Q: How does a small protein grip a site made of helices, where a long strip of leucines, valines and isoleucines is bordered by charged side chains? The target is a Microbacterium protein, the WXG100 family type VII secretion target, and the binder is a 68-residue minibinder.

Target sequence: MLQTSFSPLSYATTRLAAVRSECDAISLDLLATASSVQWESEAAGHFQAQVWNRISEISAVGELAAQVMYSVMAQTEEGSS

Starting binder: MSEEKKRDQAEINELKEAVDATGATSELAKIIKSGLKKLDENLETLSDQTVRLVIKVLAEAVEALKAM

The two are predicted to dock like this:
């Protein structure tokens, strides 16, 4: 683990991890909501399609946060002595 | 366009200006610019919740870019 005493980059990484956790929580809530629907109707099918689209959007946010975190980590390694 | 969408667009524009002002060409700068472009292209189709989260991620990324 690489840590510095005064790193704005460490604060950014921590906040990005919090966003990833928030995305995970939202996705789990959406999955639970979709799983609770037992309707055999066109309205239920349309609702489930909307839920899956939202899960996909939220997953992409988490992936973006991870990409930023990895890029930050890679650049801080460049500065190590 | 709702007033919330207008505020989101203004925040997106501020982030675009901040990244450009750095003059950075690093991998992180490329990730931010690509994310801002995709967000701008999909603003009307993405949920408000998703838009706000993306803005939050990109704002943190810009802060990291400035610290480098």
């Amino acid at each position: 683990m690489l840590q510095t005493s005064f790193s704005p980059l460490s604060y950014a990484t921590t906040r990005l991890a919090a966003v990833r956790s928030e995305c995970d929580a939202i996705s789990l809530d959406l999955l639970a909501t979709a799983s609770s629907v037992q309707w055999e109707s066109e309205a239920a099918g349309h609702f489930q399609a909307q839920v899956w689209n939202r899960i996909s959007e939220i997953s992409a946010v988490g992936e973006l946060a991870a990409q930023v975190m990895y890029s930050v980590m890679a650049q801080t390694e460049e500065g190590s002595s | 366009m709702s007033e919330e969408k207008k505020r989101d667009q203004a925040e997106i524009n501020e982030l675009k200006e901040a990244v450009d002002a750095t003059g950075a060409t690093s991998e992180l700068a490329k990730i931010i610019k690509s994310g801002l472009k995709k967000l701008d292209e999909n603003l009307e189709t993405l949920s408000d919740q998703t838009v706000r989260l993306v803005i939050k991620v990109l704002a943190e990324a810009v802060e990291a870019l400035k610290a480098m």

A: It has to cover nonpolar surface while leaving nearby charges with water or a partner. The starting binder lays helix 3 along the site, with further contacts from helix 2 and the loop between them. None of these binders has been made or tested, so every structure and outcome here is a prediction.

Q: Can you tell me whether L28->Y, in binder helix 2, improves or worsens binding?

A: It worsens predicted binding greatly. L28 rests against target V68 and S71, with a backbone hydrogen bond to S71. Tyrosine also reaches target V72 but loses that bond. Binder A64 gains contact with V72, while binder M68 and L58 lose target V72 and L64, respectively. The larger ring may disturb how the helices sit together.

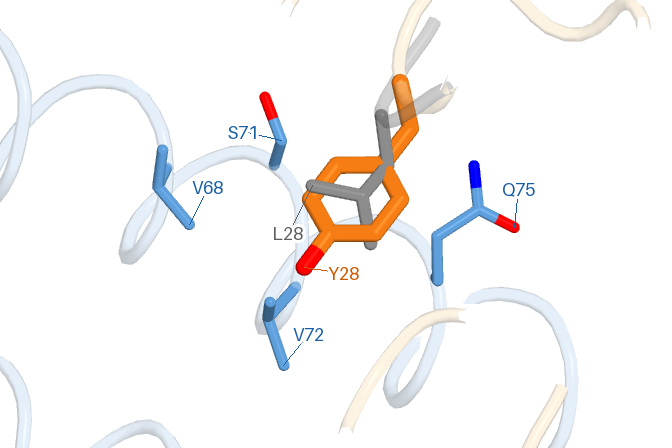
L28->Y beside target V68, S71, V72 and Q75, with the old side chain gray, the new one orange and target residues blue. The close-ups each come from a single predicted structure, whose polar contacts are dashed; the text follows the consensus of the predictions, so the two can differ.

Q: If E27->K were adopted, would it be worth keeping?

A: Not especially; predicted binding barely changes. Either side chain at this helix 2 position only grazes target S71, which may be why reversing the charge matters so little.

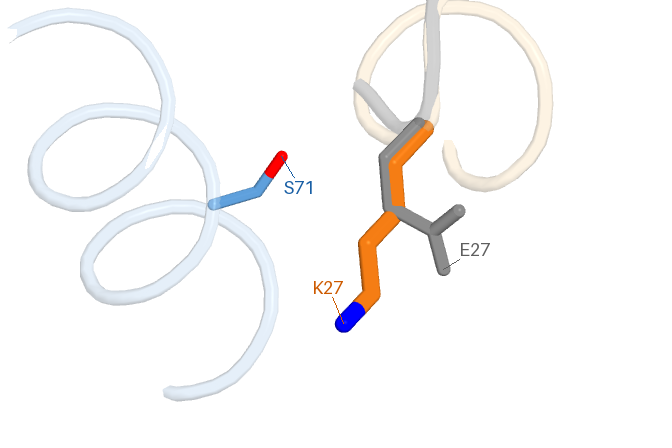
E27->K near target S71.

Q: Say whether S47->W, in the binder's loop, raises binding.

A: It does in the prediction, and this candidate becomes the working design. Serine touches target R54 and hydrogen bonds to R54 and E57. Tryptophan lies against target I26, R54 and I58, while its backbone bonds to E57. The broad ring probably helps by covering nonpolar surface beyond serine's reach.

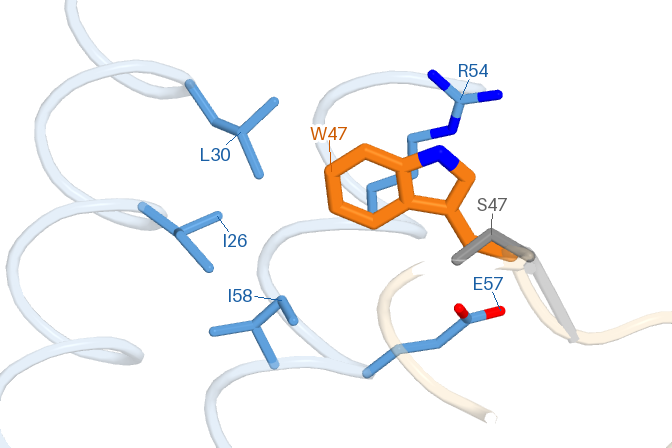
S47->W among target I26, L30, R54, E57 and I58.

Q: Is E60->A, in helix 3, expected to increase affinity?

A: No; no change is expected. Alanine still touches target R15 and L16 but gives up glutamate's salt bridge to R15, and binder L58 loses contact with target L64. The bridge seems to contribute little overall, as is common when water competes for the charges.

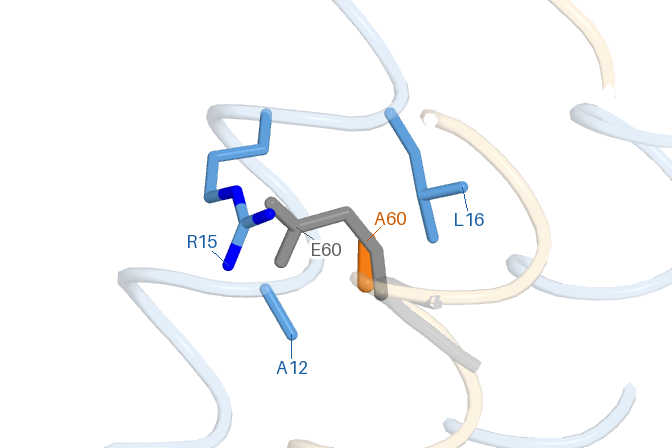
E60->A beside target A12, R15 and L16.

Q: Does L53->V improve or worsen binding?

A: It worsens computed binding. In the working design, this helix 3 leucine reaches target E22. The shorter valine meets target I58 and V61 instead, and binder V54 also touches V61, but binder W47 loses I58. Leucine's length may support the packing around the tryptophan.

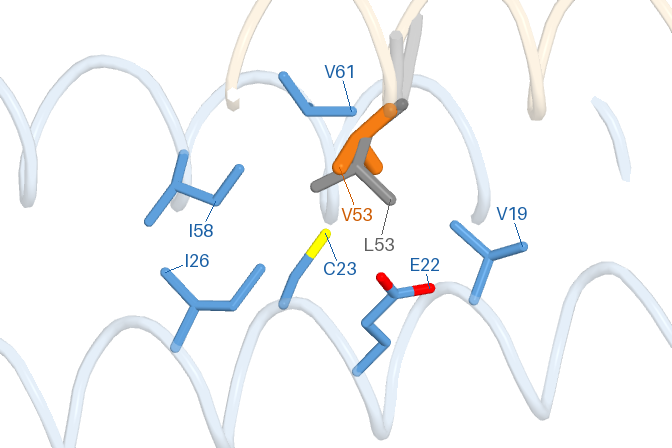
L53->V with target E22, I26, I58 and V61.

Q: Would A67->L be worth keeping?

A: Not especially; modelled binding stays about level. At the end of helix 3, alanine already meets target P8 and L9, and the bigger leucine finds no additional partner.

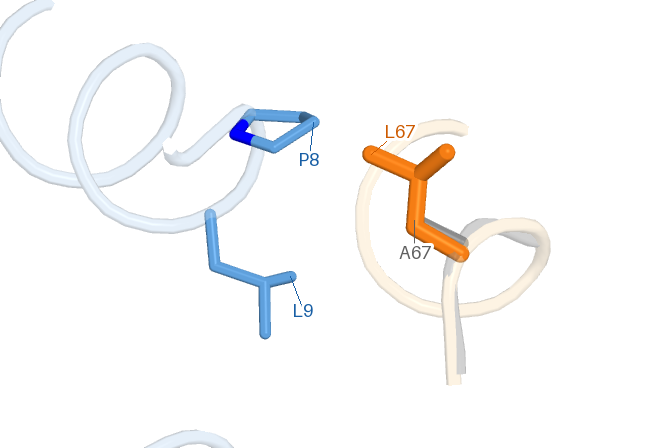
A67->L next to target P8 and L9.

Q: Say whether L28->S raises binding.

A: It doesn't; it lowers predicted binding. In the working design, leucine contacts target V68, S71 and V72 and bonds to S71 through its backbone. Serine trades all that for a hydrogen bond to target Q75. Binder S26 also bonds to Q75 and binder V54 meets target V61, but these gains apparently cannot replace leucine's nonpolar fit.

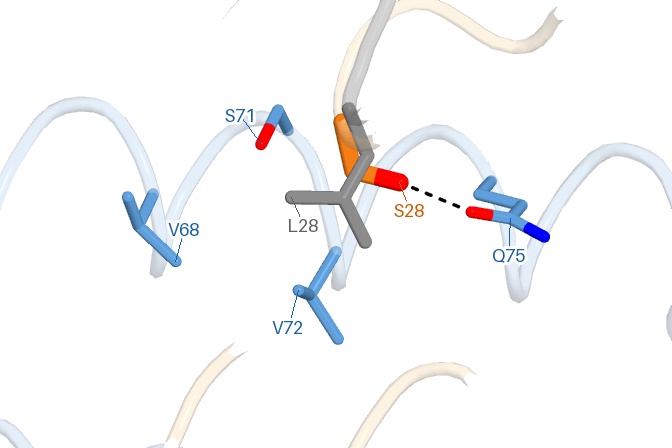
L28->S beside target V68, S71, V72 and Q75.

Q: Is A64->G expected to increase affinity?

A: No; a decrease is expected. Alanine only brushes target L9, A12 and V72, and glycine still brushes L9 and A12, so the contacts explain little. Glycine's flexible backbone may make helix 3 less stable.

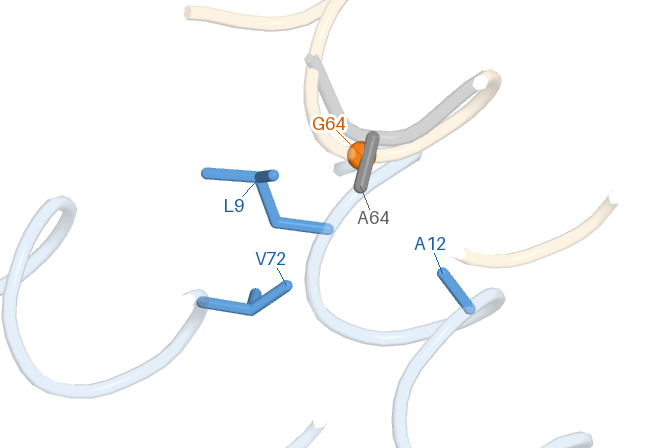
A64->G near target L9, A12 and V72.

Q: Can you tell me whether T50->D helps or hurts binding?

A: It is predicted to hurt. Early in helix 3, threonine touches target E57 and hydrogen bonds to it. Aspartate forms a salt bridge with target R54, but loses that bond and puts negative charge close to E57. Binder Q49 gains a bond to R54 and binder V54 meets target V61, yet binder W47 and Q49 both lose target I26, and W47 loses target I58. Repulsion and disturbed packing plausibly outweigh the gains.

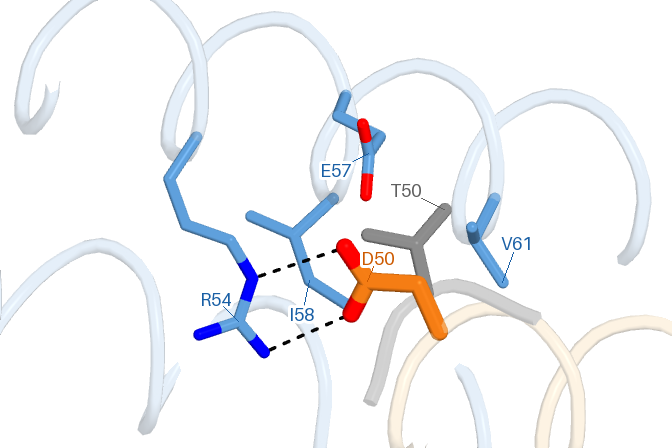
T50->D with target R54, E57, I58 and V61.

Q: If W47->Q were adopted, would it be worth keeping?

A: No, predicted binding declines sharply. Glutamine keeps contact with target R54, but not with I26 or I58, and the backbone bond to target E57 disappears. Binder V54 picks up target V61. The result suggests that a long polar side chain cannot do the ring's job.

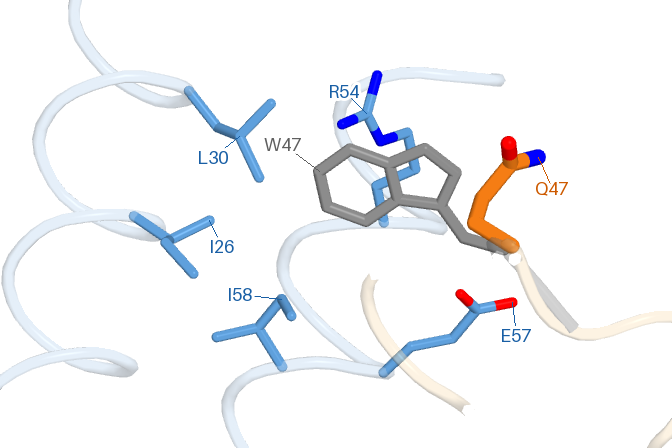
W47->Q among target I26, L30, R54, E57 and I58.

Q: Does L28->W raise binding?

A: It doesn't; computed binding falls a long way. Tryptophan still contacts target V68, S71 and V72, but without the backbone bond to S71. Although binder V54 gains target V61, binder L58 loses target L64, and binder M68 loses target L9 and V72. As with tyrosine, a bulky ring seems to pry neighboring contacts apart.

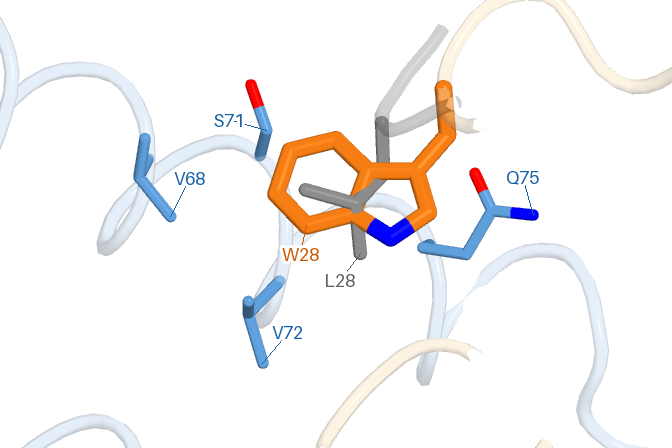
L28->W beside target V68, S71, V72 and Q75.

Q: Is L58->M expected to increase affinity?

A: No; it is expected to stay about the same. Methionine in this helix 3 position leans on target L64 as leucine does, so the two appear to fill a similar role. Elsewhere, binder S26 gains a hydrogen bond to target Q75, while binder L28 loses target V68.

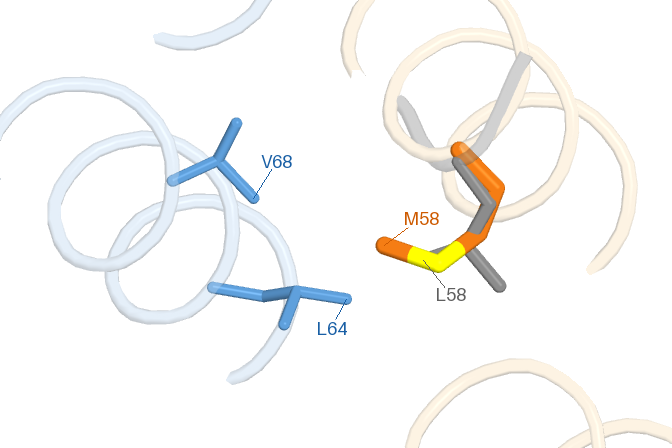
L58->M next to target L64 and V68.

Q: Does M68->Y, at the binder's C terminus, improve or worsen binding?

A: It worsens modelled binding. Methionine nestles against target L9, V72 and Q75. Tyrosine keeps L9 and Q75 and adds a hydrogen bond to target T76, but loses V72. A flexible nonpolar chain may follow this surface better than a rigid ring.

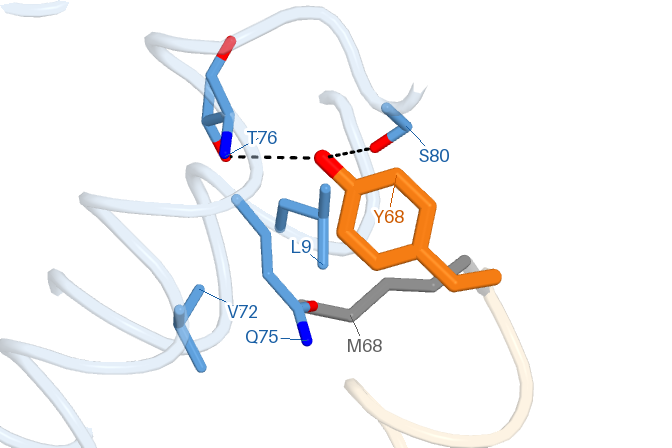
M68->Y with target L9, V72, Q75 and T76.

Q: Would T50->N be worth adopting?

A: No, predicted binding drops steeply. Asparagine retains both the contact and the hydrogen bond with target E57. Binder W47 loses target I58, while binder S26 and V54 gain target Q75 and V61, respectively. These shifts don't account for so large a drop, though threonine's compact, branched shape may matter.

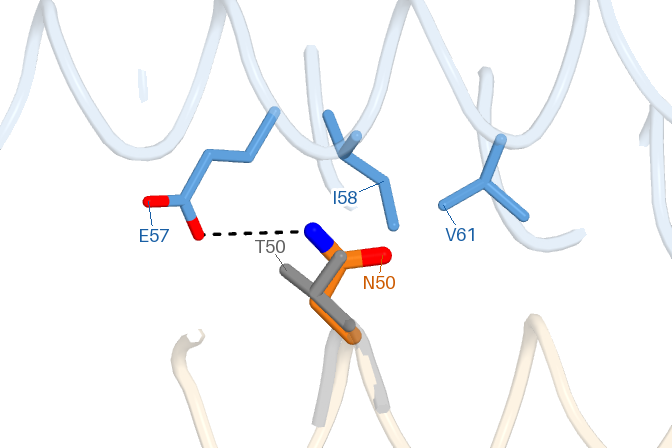
T50->N beside target E57, I58 and V61.

Q: Say whether V57->Y raises binding.

A: It doesn't; predicted binding is far poorer. Valine, midway along helix 3, fits among target L16, V19, L64 and A65. With tyrosine, the binder cannot be placed reliably on the target, so its new contacts are unknown. The ring is probably too large for that space.

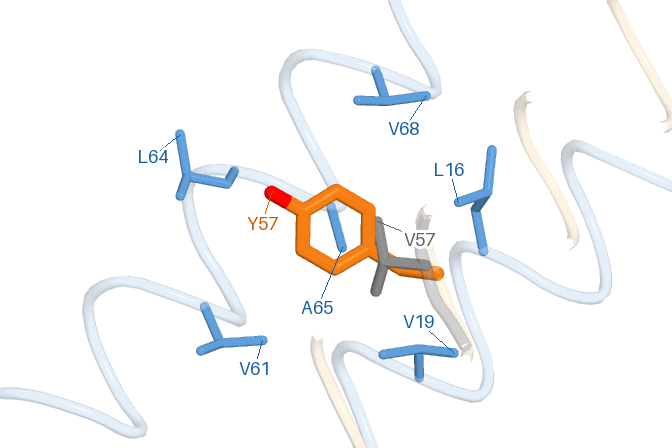
V57->Y among target L16, V19, L64 and A65.

Q: Is W47->N expected to increase affinity?

A: No; a decrease is expected. Asparagine preserves the contact with target R54 and the backbone bond to target E57, but leaves target I26 and I58 behind. Both amides tried here lose those isoleucines, which supports nonpolar coverage as the source of tryptophan's advantage.

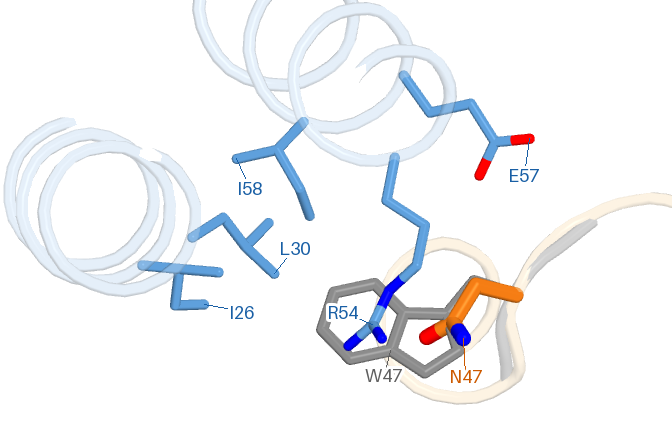
W47->N among target I26, L30, R54, E57 and I58.

Q: Can you tell me whether E60->Y improves or worsens binding?

A: Neither; it looks neutral in the prediction. Tyrosine stays against target R15 and L16 and extends to V19, at the cost of the salt bridge to R15. The gain and loss may roughly cancel, and the working design keeps E60.

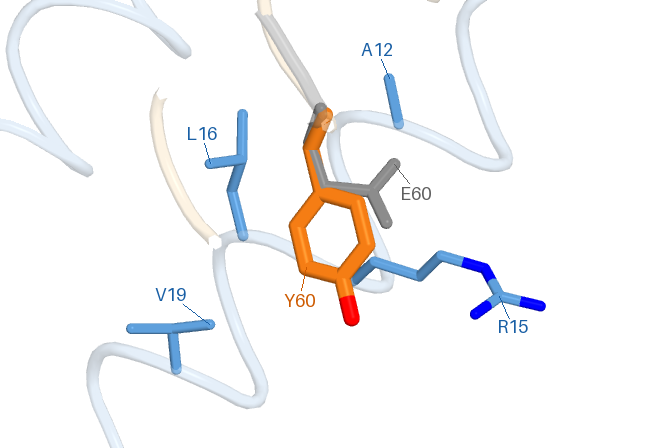
E60->Y beside target A12, R15, L16 and V19.

Q: If A64->E were adopted, would it be worth keeping?

A: No, computed binding declines with it. Glutamate presses against target A12 and V72, which alanine only skims. However, binder A67 loses target P8 and L9, and binder M68 loses L9 too. A longer, charged side chain in these nonpolar surroundings may push the binder's end away.

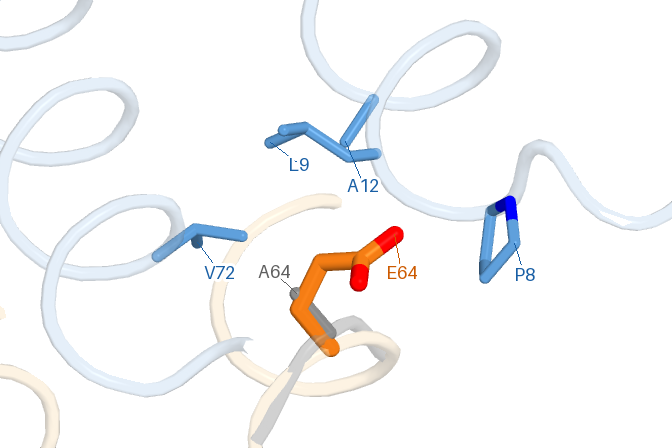
A64->E near target P8, L9, A12 and V72.

Q: Say whether E60->I raises binding.

A: It does, according to the prediction, and this candidate becomes the working design. Isoleucine keeps contact with target R15 and L16 and adds A12, while binder E63 takes over the salt bridge to R15. The binder appears to gain nonpolar packing while still pairing the arginine. Since alanine and tyrosine are neutral here, the benefit probably depends on shape as well as nonpolar character.

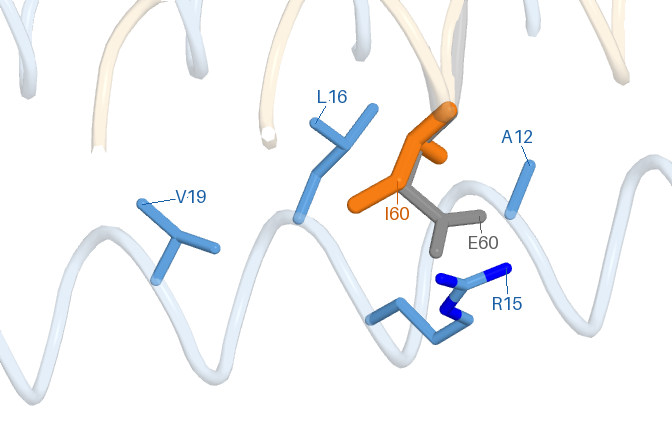
E60->I beside target A12, R15, L16 and V19.

Q: Which candidate is best overall?

A: The one carrying S47->W and E60->I. Its predicted binding is far better than the starting binder's, and its interface is modelled with confidence.

Final binder: MSEEKKRDQAEINELKEAVDATGATSELAKIIKSGLKKLDENLETLWDQTVRLVIKVLAIAVEALKAM

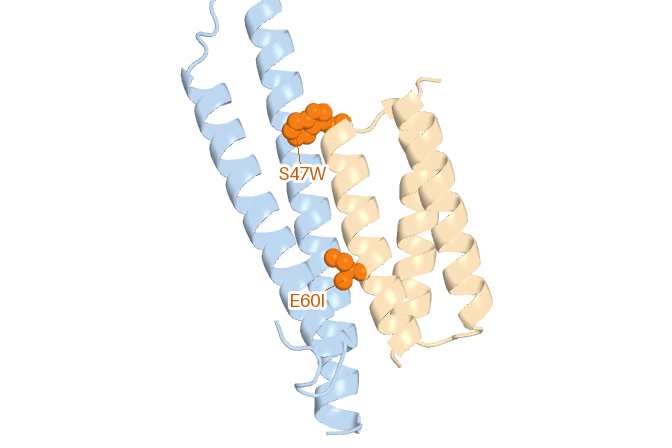
The final complex, with the target pale blue, the binder pale orange and the side chains from S47->W and E60->I as orange spheres.

Q: What does this target want from a binder?

A: The predictions favor nonpolar side chains sized to each part of the strip. Binder position 47 suits tryptophan, which spans target I26, R54 and I58. Binder position 60 suits isoleucine against target A12 and L16, with binder E63 pairing with target R15.

They also favor keeping the binder's compact V57 at the center, leucines at 28 and 53, a small helix-forming alanine at 64 and a flexible methionine at 68. Opposite target E57, binder T50 is preferred to either aspartate or asparagine. Binder positions 27, 58 and 67 tolerate the edit tried at each, without benefit.

They disfavor large rings at binder positions 28, 57 and 68, the polar replacements tried at 28 and 47, a shorter branch at 53, and glycine or glutamate at 64. On this surface, a new hydrogen bond or salt bridge is not predicted to improve binding in any candidate where it comes with lost nonpolar packing.